# Fitting a nanobody to the mixed surface of ThiS

Greasy side chains favor burial, while charges and backbone groups need partners once water is pushed away. This site on ThiS, a sulfur carrier protein from Paludibaculum, mixes them closely, so a binder must cover the former without stranding the latter.

Target sequence: MPIKVNGEDRIVPAGLNIRQLLAHLGLDSGRVAVELNREIVRKPDWESTAVESGASLEIVTFVGGGSR

Starting nanobody: QVQLVESGGGSVQAGGSLRLSCAASGQTLSRYEVGWFRQAPGKEREGVAALFDGASSTYYADSVKGRFTVSLDNAKNTVYLQMNSLKPEDTALYYCAAQRIVLDSSGTIKNENYWGQGTQVTVSA

Predicted complex (target, then binder):
Amino acid sequence: MPIKVNGEDRIVPAGLNIRQLLAHLGLDSGRVAVELNREIVRKPDWESTAVESGASLEIVTFVGGGSR
Amino acid sequence: QVQLVESGGGSVQAGGSLRLSCAASGQTLSRYEVGWFRQAPGKEREGVAALFDGASSTYYADSVKGRFTVSLDNAKNTVYLQMNSLKPEDTALYYCAAQRIVLDSSGTIKNENYWGQGTQVTVSA
């Protein structure tokens, strides 16, 4: 299934929600923020949000790396 | 760094077959998600086929399902695209790509994308 991740074309497995896609990419952690098709998707909504063909994702880490 | 070199392109008549190869050097392809893309003149680049989970899972575009087969030979560090029952609509420049996402030591997401130079496939009616 073709998508863009951080501006780059990629092919990923079909039928994933955001949580599953992040796990597939090795990013399943509390240290990332996700924007799907220019809209922020909060972590509680990741499992209910399907990633469809042609989607555009922006995935960023929280700056500063320190614990709270 | 990964270098990718495609080969096996050429001209064939409709109904013919070609096998594309993408030989990698620098790092093993097993560390990457590997796929084939294609771009015809005046069109956007499209995903054709890909391998996931050490080649145990695959993707094919609807336009090529049942005709194309992607495979990986780990010993040769080479990915293949077997193209059967070729159609004029398959005419394009075919690229292989090796892709992964890495979280570096500073916590920055790094998108590793390595592309070959492309190999031309031309299918005449």

All structures and binding effects here are computed predictions, not laboratory measurements. Numbering runs sequentially along each chain, with no antibody scheme. Target residues are labelled as such; the rest are the nanobody's. Each round edits the template, the best design so far.

## The CDR3 loop and its neighbors

Q: Does tyrosine in place of Leu103, in the CDR3 binding loop, improve or worsen predicted binding?

A: It improves it, and this becomes the template. Leucine only grazes the target, whereas tyrosine rests against target Leu27 and Thr61 and hydrogen-bonds to the backbone of target Asp28. A ring with a polar tip seems to suit this mixed patch, outweighing Asn111's lost bond to the target Val5 backbone.

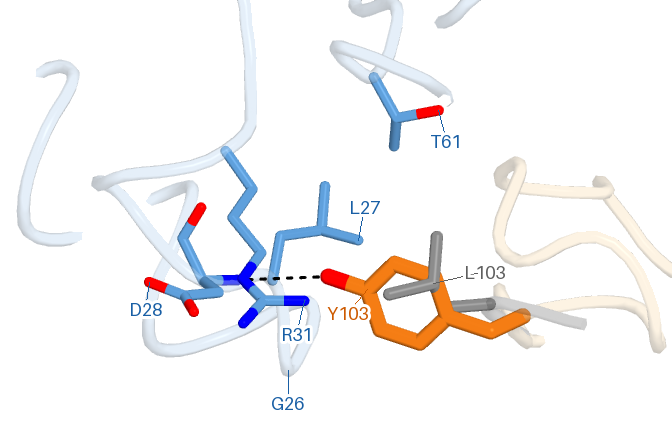
Tyrosine (orange) in place of Leu103 (gray), with target Leu27, Asp28 and Thr61 (blue). Here and below, any dashes link polar atoms that lie close in one sampled model; some don't hold up in repeat predictions, and the text doesn't count them.

Q: If CDR3 acquires threonine in place of Gln99 and arginine in place of Thr108, which way does modelled binding move?

A: Sharply upward, and both edits carry forward. Position 99 gives up a backbone bond to target Asp9 but stays against target Arg10, while 108 still only brushes target Thr61. Ile101 and Asn111 gain contact with target Val5, suggesting a better-seated loop, though neither edit can be credited alone.

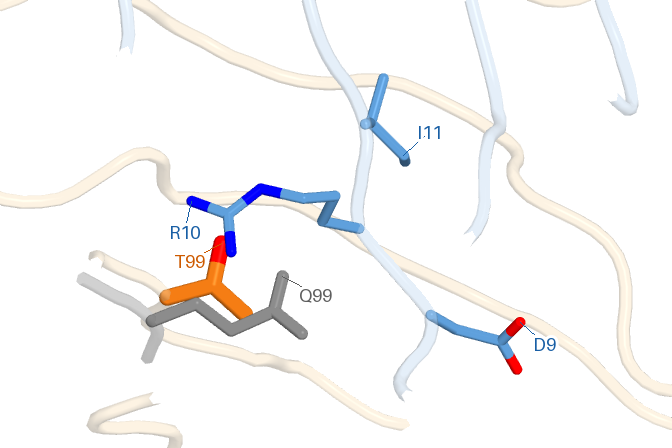
Threonine in place of Gln99, beside target Asp9 and Arg10.

Q: With isoleucine in place of Phe52 in CDR2 and methionine in place of Ile109 in CDR3, is the predicted grip tighter?

A: No, it is far looser. In the template, Phe52 covers target Ile11, Val12, Pro13 and His24, and Ile109 meets target Leu27 and Ile59. The variant has no reliable placement, so its contacts are unknown.

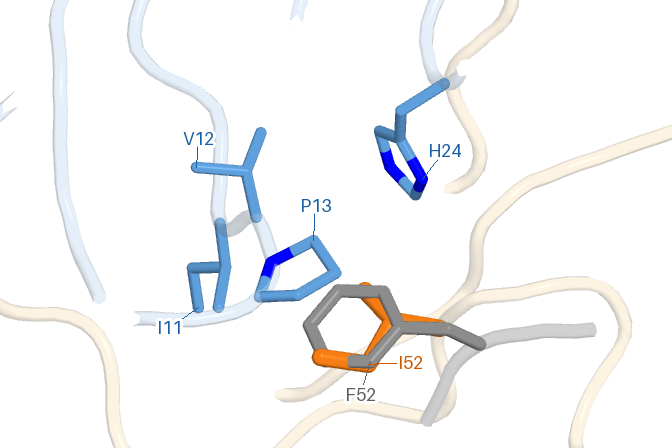
Isoleucine in place of Phe52, near target Pro13 and His24.

Q: Do proline in place of Glu33, glutamine in place of Thr99, and leucines in place of Ile101 and Ile109 help or hurt?

A: They hurt predicted binding badly. Glu33, in CDR1, forms a salt bridge with target Arg10 and a hydrogen bond to target His24; proline offers neither. The CDR3 replacements all keep target contacts, making proline the likeliest culprit.

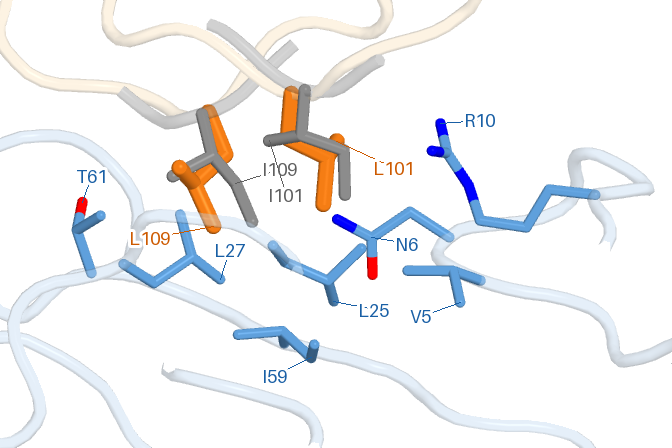
Leucines in place of Ile101 and Ile109, near target Leu25, Leu27 and Ile59.

## Around target Arg10 and His24

Q: Where does binding go with aspartate in place of Thr99 and lysine in place of Asn111?

A: Far downward, the model predicts. Thr99 lies against target Arg10, and Asn111 hydrogen-bonds to that arginine and the target Val5 backbone. Adding charges may upset this network, but no dependable complex emerges to show it.

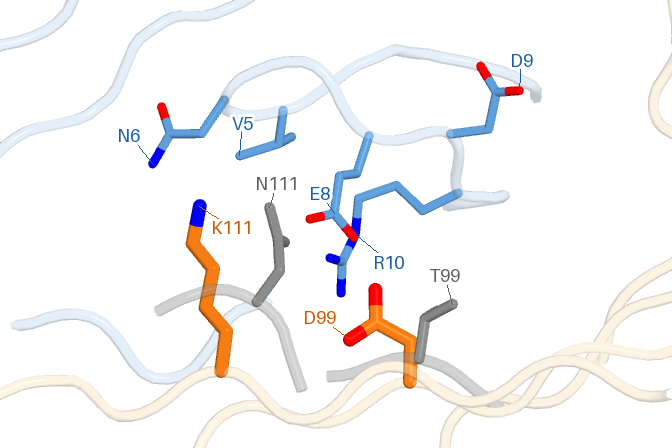
Aspartate in place of Thr99 and lysine in place of Asn111, overlaid on the template's pose near target Val5 and Arg10.

Q: Does leucine in place of Ile101 hold the target more tightly?

A: Seemingly not; the predicted grip stays similar, and the template is unchanged. Leucine keeps target Val5 and Leu25 and trades target Arg10 for Leu27. This greasy patch apparently accepts either shape.

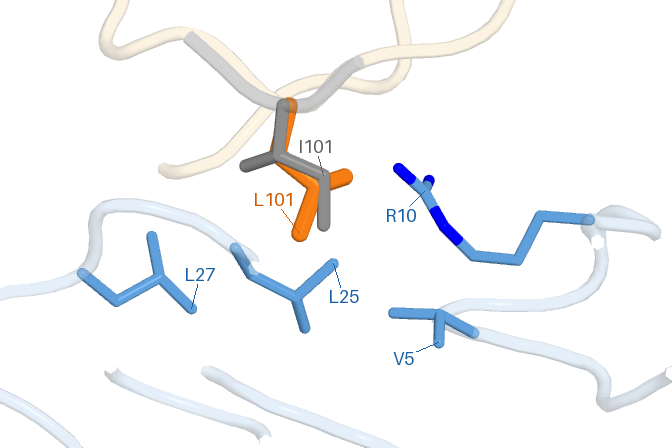
Leucine in place of Ile101, among target Val5, Leu25 and Leu27.

Q: Is binding better or worse with glutamine in place of Glu33 and threonine in place of Arg100?

A: Much worse in the prediction, with no trustworthy placement. Arg100 only skims target Arg10, whereas Glu33 pairs with its charge. Neutral glutamine cannot form that salt bridge, a plausible cause that this pair of edits cannot isolate.

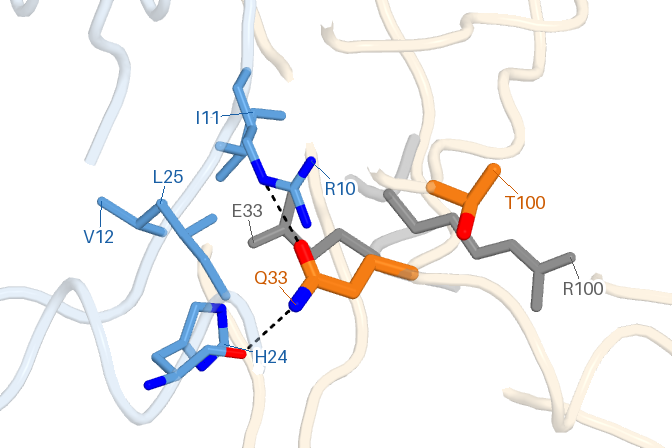
Glutamine in place of Glu33 and threonine in place of Arg100, near target Arg10 and His24.

Q: Suppose the template takes leucine in place of Phe52. Which way does computed binding move?

A: Steeply down. Leucine retains target Ile11, Val12 and Pro13 but misses target His24, and Asn111 loses its bond to target Arg10. Greasiness alone seems insufficient without the reach of the flat aromatic ring.

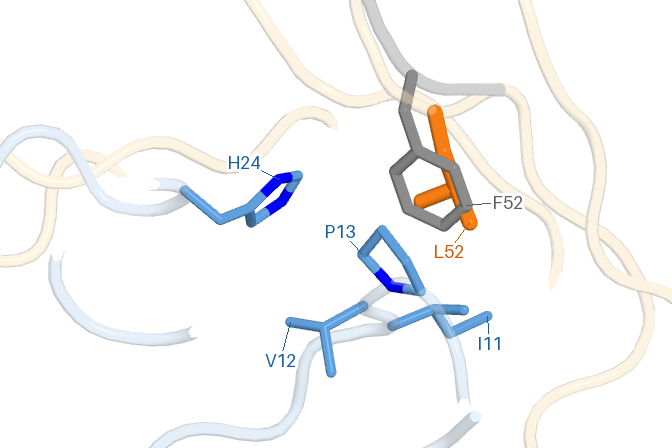
Leucine in place of Phe52, with target Ile11, Pro13 and His24.

Q: Does the grip tighten when leucine in place of Phe52 comes with leucine in place of Tyr103?

A: No, it is predicted to loosen greatly. Position 52 again loses target His24, while 103 drops its backbone bond to target Asp28 and now merely grazes target Leu27. Both losses echo the single-edit comparisons.

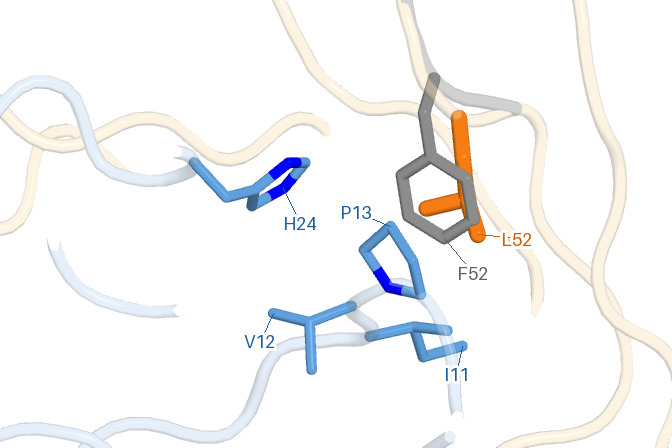
Leucine in place of Phe52, near target Val12, Pro13 and His24.

## The target's leucine patch and its rim

Q: Do threonine in place of Arg31, glycine in place of Ala55, leucine in place of Ile101 and glutamate in place of Ser106 improve or worsen binding?

A: They improve predicted binding, and all join the template. Positions 31 (CDR1) and 55 (CDR2) make no lasting contact before or after, and Glu106 just reaches target Val63. Leu101 repeats its earlier neutral trade, with Ile109 again picking up target Val60. The contacts do not explain this gain.

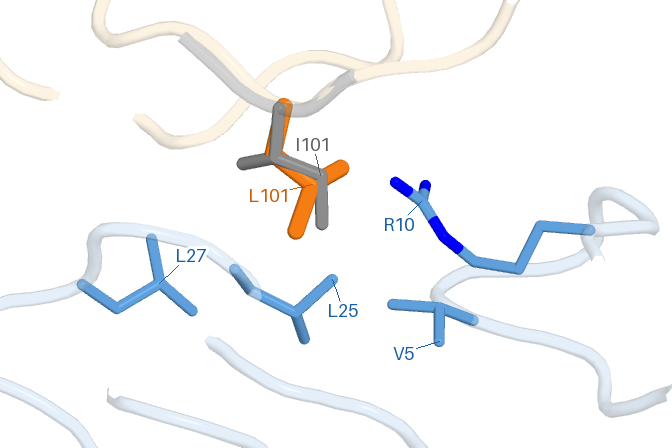
Leucine in place of Ile101, beside target Val5, Leu25 and Leu27.

Q: Given proline in place of Leu101 and serine in place of Gly107, where does binding head?

A: Far lower in the model, which finds no convincing arrangement. Leu101 sits against target Val5, Leu25 and Leu27, and Gly107's backbone bonds to target Thr61. Adding rigid proline and removing flexible glycine could each distort the loop.

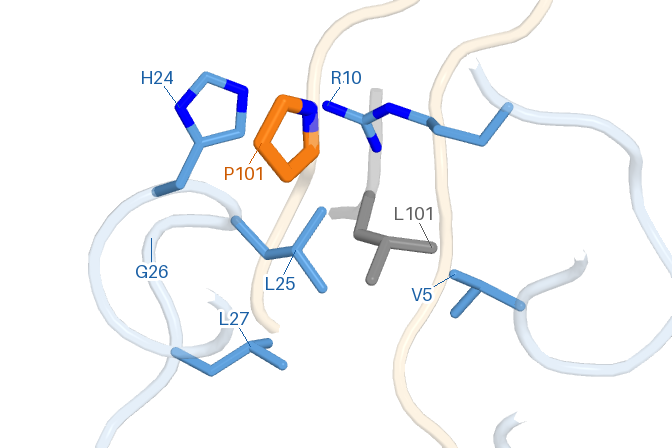
Proline in place of Leu101, near target Val5, Leu25 and Leu27.

Q: Is the hold firmer with glycine in place of Tyr59, aspartate in place of Thr99, asparagine in place of Tyr103 and glutamine in place of Arg108?

A: No, the expected hold is far weaker, and the new contacts are uncertain. Gone are the Tyr103 ring and CDR2's Tyr59 ring, which covers target Met1, Pro2 and Ile11. The side chains meeting target Arg10 and Val63 change too, so blame cannot be assigned.

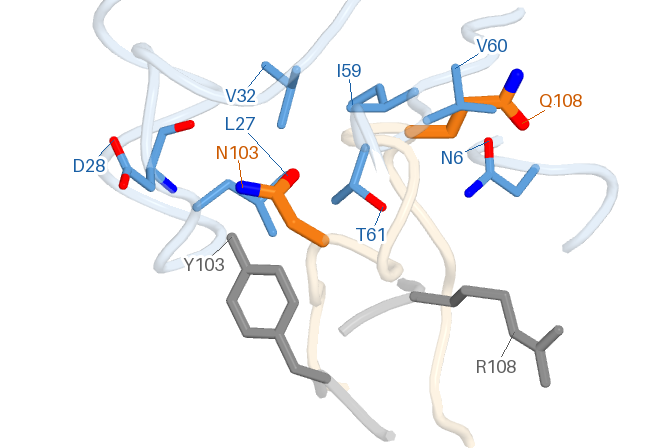
Asparagine in place of Tyr103 and glutamine in place of Arg108, overlaid on the template's pose near target Leu27, Asp28 and Thr61.

Q: Does glutamate in place of Tyr103 help or hurt?

A: It hurts predicted binding. Glutamate gains a salt bridge to target Arg31 but surrenders tyrosine's contacts with target Leu27, Asp28 and Thr61. A charge pair, which competes with water, probably cannot repay the lost packing and backbone bond.

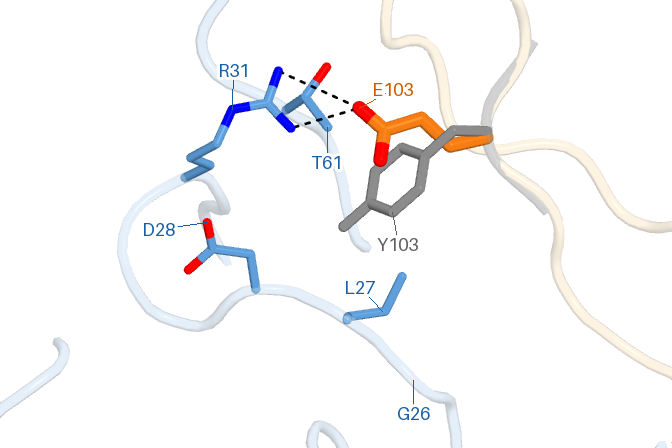
Glutamate in place of Tyr103, with target Leu27, Asp28 and Arg31.

Q: If the template gains proline in place of Glu33 and leucine in place of Ile109, how does binding shift?

A: Strongly downward, by prediction. Leucine keeps most of isoleucine's contacts, losing target Val60, but proline abandons target Arg10 and His24. Thr99, Leu101 and Tyr103 also shed contacts, suggesting that the disturbance spreads.

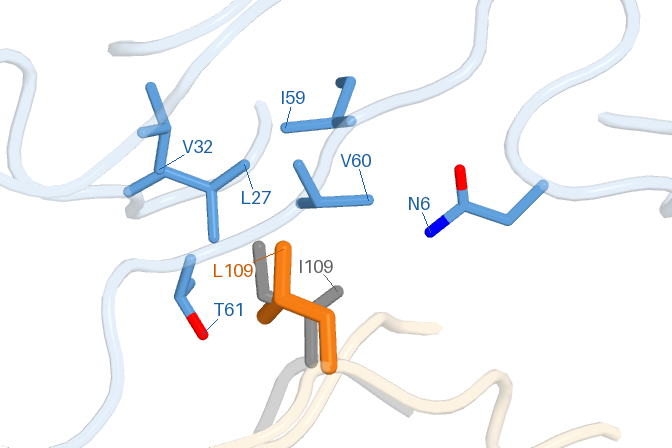
Leucine in place of Ile109, near target Ile59, Val60 and Thr61.

## Along the target's strands

Q: Does aspartate in place of Asn111 give a tighter grip?

A: No, the modelled grip is much looser. Aspartate forms a salt bridge with target Arg10 but loses the backbone bond to target Val5 and contact with target Glu8. The likely reason is that its side chain cannot donate a hydrogen bond as asparagine's does, and may repel that glutamate.

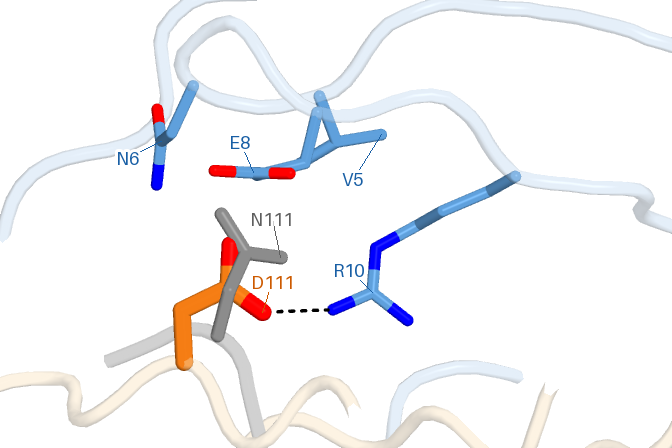
Aspartate in place of Asn111, beside target Val5, Glu8 and Arg10.

Q: Do glutamine in place of Phe52 and tyrosine in place of Glu106 strengthen or weaken binding?

A: They greatly weaken computed binding. Position 106 only skims target Val63 either way, while glutamine keeps just target Pro13 from phenylalanine's footprint. Uncovering that largely nonpolar surface is the probable cost.

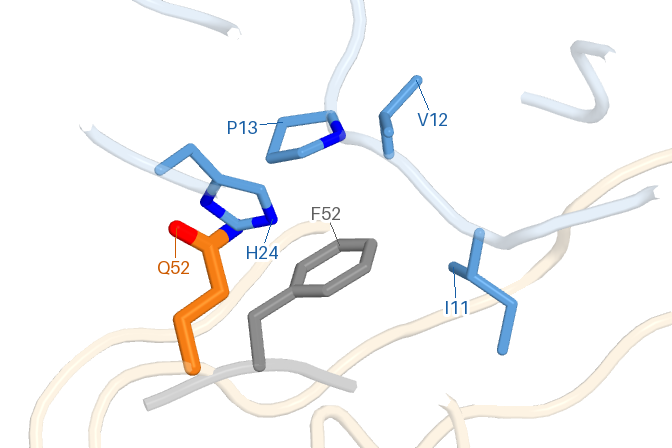
Glutamine in place of Phe52, near target Ile11, Pro13 and His24.

Q: Which direction does binding take with aspartate in place of Leu101 and histidine in place of Gly107?

A: A large fall is predicted, without a credible bound structure. Aspartate would bring charge to the greasy patch around target Leu25, and histidine might crowd the backbone bond to target Thr61.

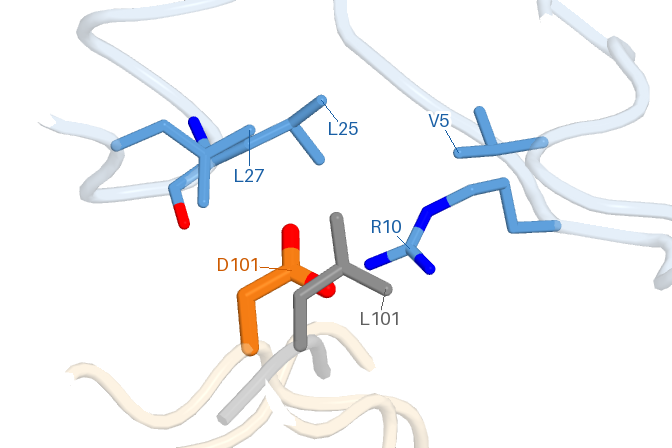
Aspartate in place of Leu101, overlaid on the template's pose near target Val5, Leu25 and Leu27.

Q: Does the nanobody cling harder with tyrosine in place of Ala50, tryptophans in place of Arg100 and Ile109, and arginine in place of Asn113?

A: No, its predicted grip slackens drastically, and its position is unresolved. In the template, Ala50 meets target Ile11, Ile109 lies along target Ile59 to Thr61, and Asn113 bonds to target Glu8. Larger replacements may simply not fit.

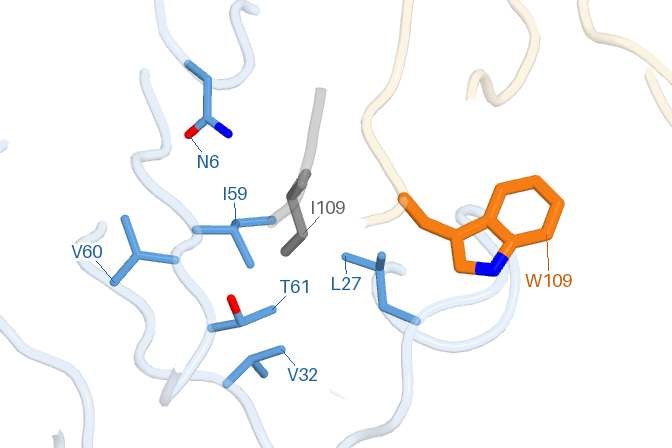
Tryptophan in place of Ile109, overlaid on the template's pose near target Leu27, Ile59 and Thr61.

Q: Do threonine in place of Glu33 and tyrosine in place of Leu101 improve or worsen binding?

A: They worsen predicted binding severely. Tyrosine keeps leucine's partners and adds target Arg10, but threonine loses the salt bridge to that arginine. Gly107 also switches from target Thr61 to target Arg31, and Ile109 leaves target Ile59, so lost charge and a shifted loop may both contribute.

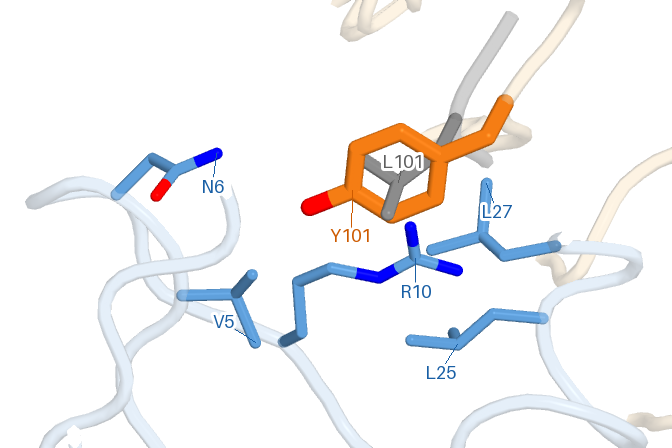
Tyrosine in place of Leu101, among target Val5, Arg10, Leu25 and Leu27.

## The whole interface

The best design is the template from round ten, predicted to bind far better than the start. It carries Thr31, Gly55, Thr99, Leu101, Tyr103, Glu106 and Arg108.

Final nanobody: QVQLVESGGGSVQAGGSLRLSCAASGQTLSTYEVGWFRQAPGKEREGVAALFDGGSSTYYADSVKGRFTVSLDNAKNTVYLQMNSLKPEDTALYYCAATRLVYDSEGRIKNENYWGQGTQVTVSA

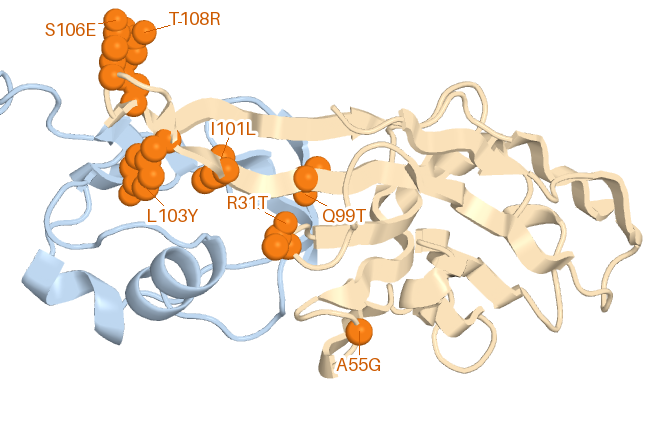
The final complex, with the target pale blue, the nanobody pale orange and side chains that differ from the start as orange spheres.

The predictions favor a polar core around target Arg10: acidic Glu33 to pair with it, and neutral Asn111 to bond with both it and the target's backbone. Thr99 and Arg108 are favored as a pair. Framework Phe37 and Arg45 also engage this region, though no round edits them.

Around that core, the models prefer phenylalanine at 52 to reach target His24, tyrosine at 103 to combine packing with a backbone bond, and leucine or isoleucine at 101. Ala50, Tyr59, Gly107 and Ile109 look worth keeping, although they change only alongside other edits.

The predictions argue against shrinking the aromatic rings, removing the acid at 33, or putting proline, charge or extra bulk into the aliphatic contacts. They also caution against trading packing and backbone hydrogen bonds for a new salt bridge, an exchange that loses at both 103 and 111.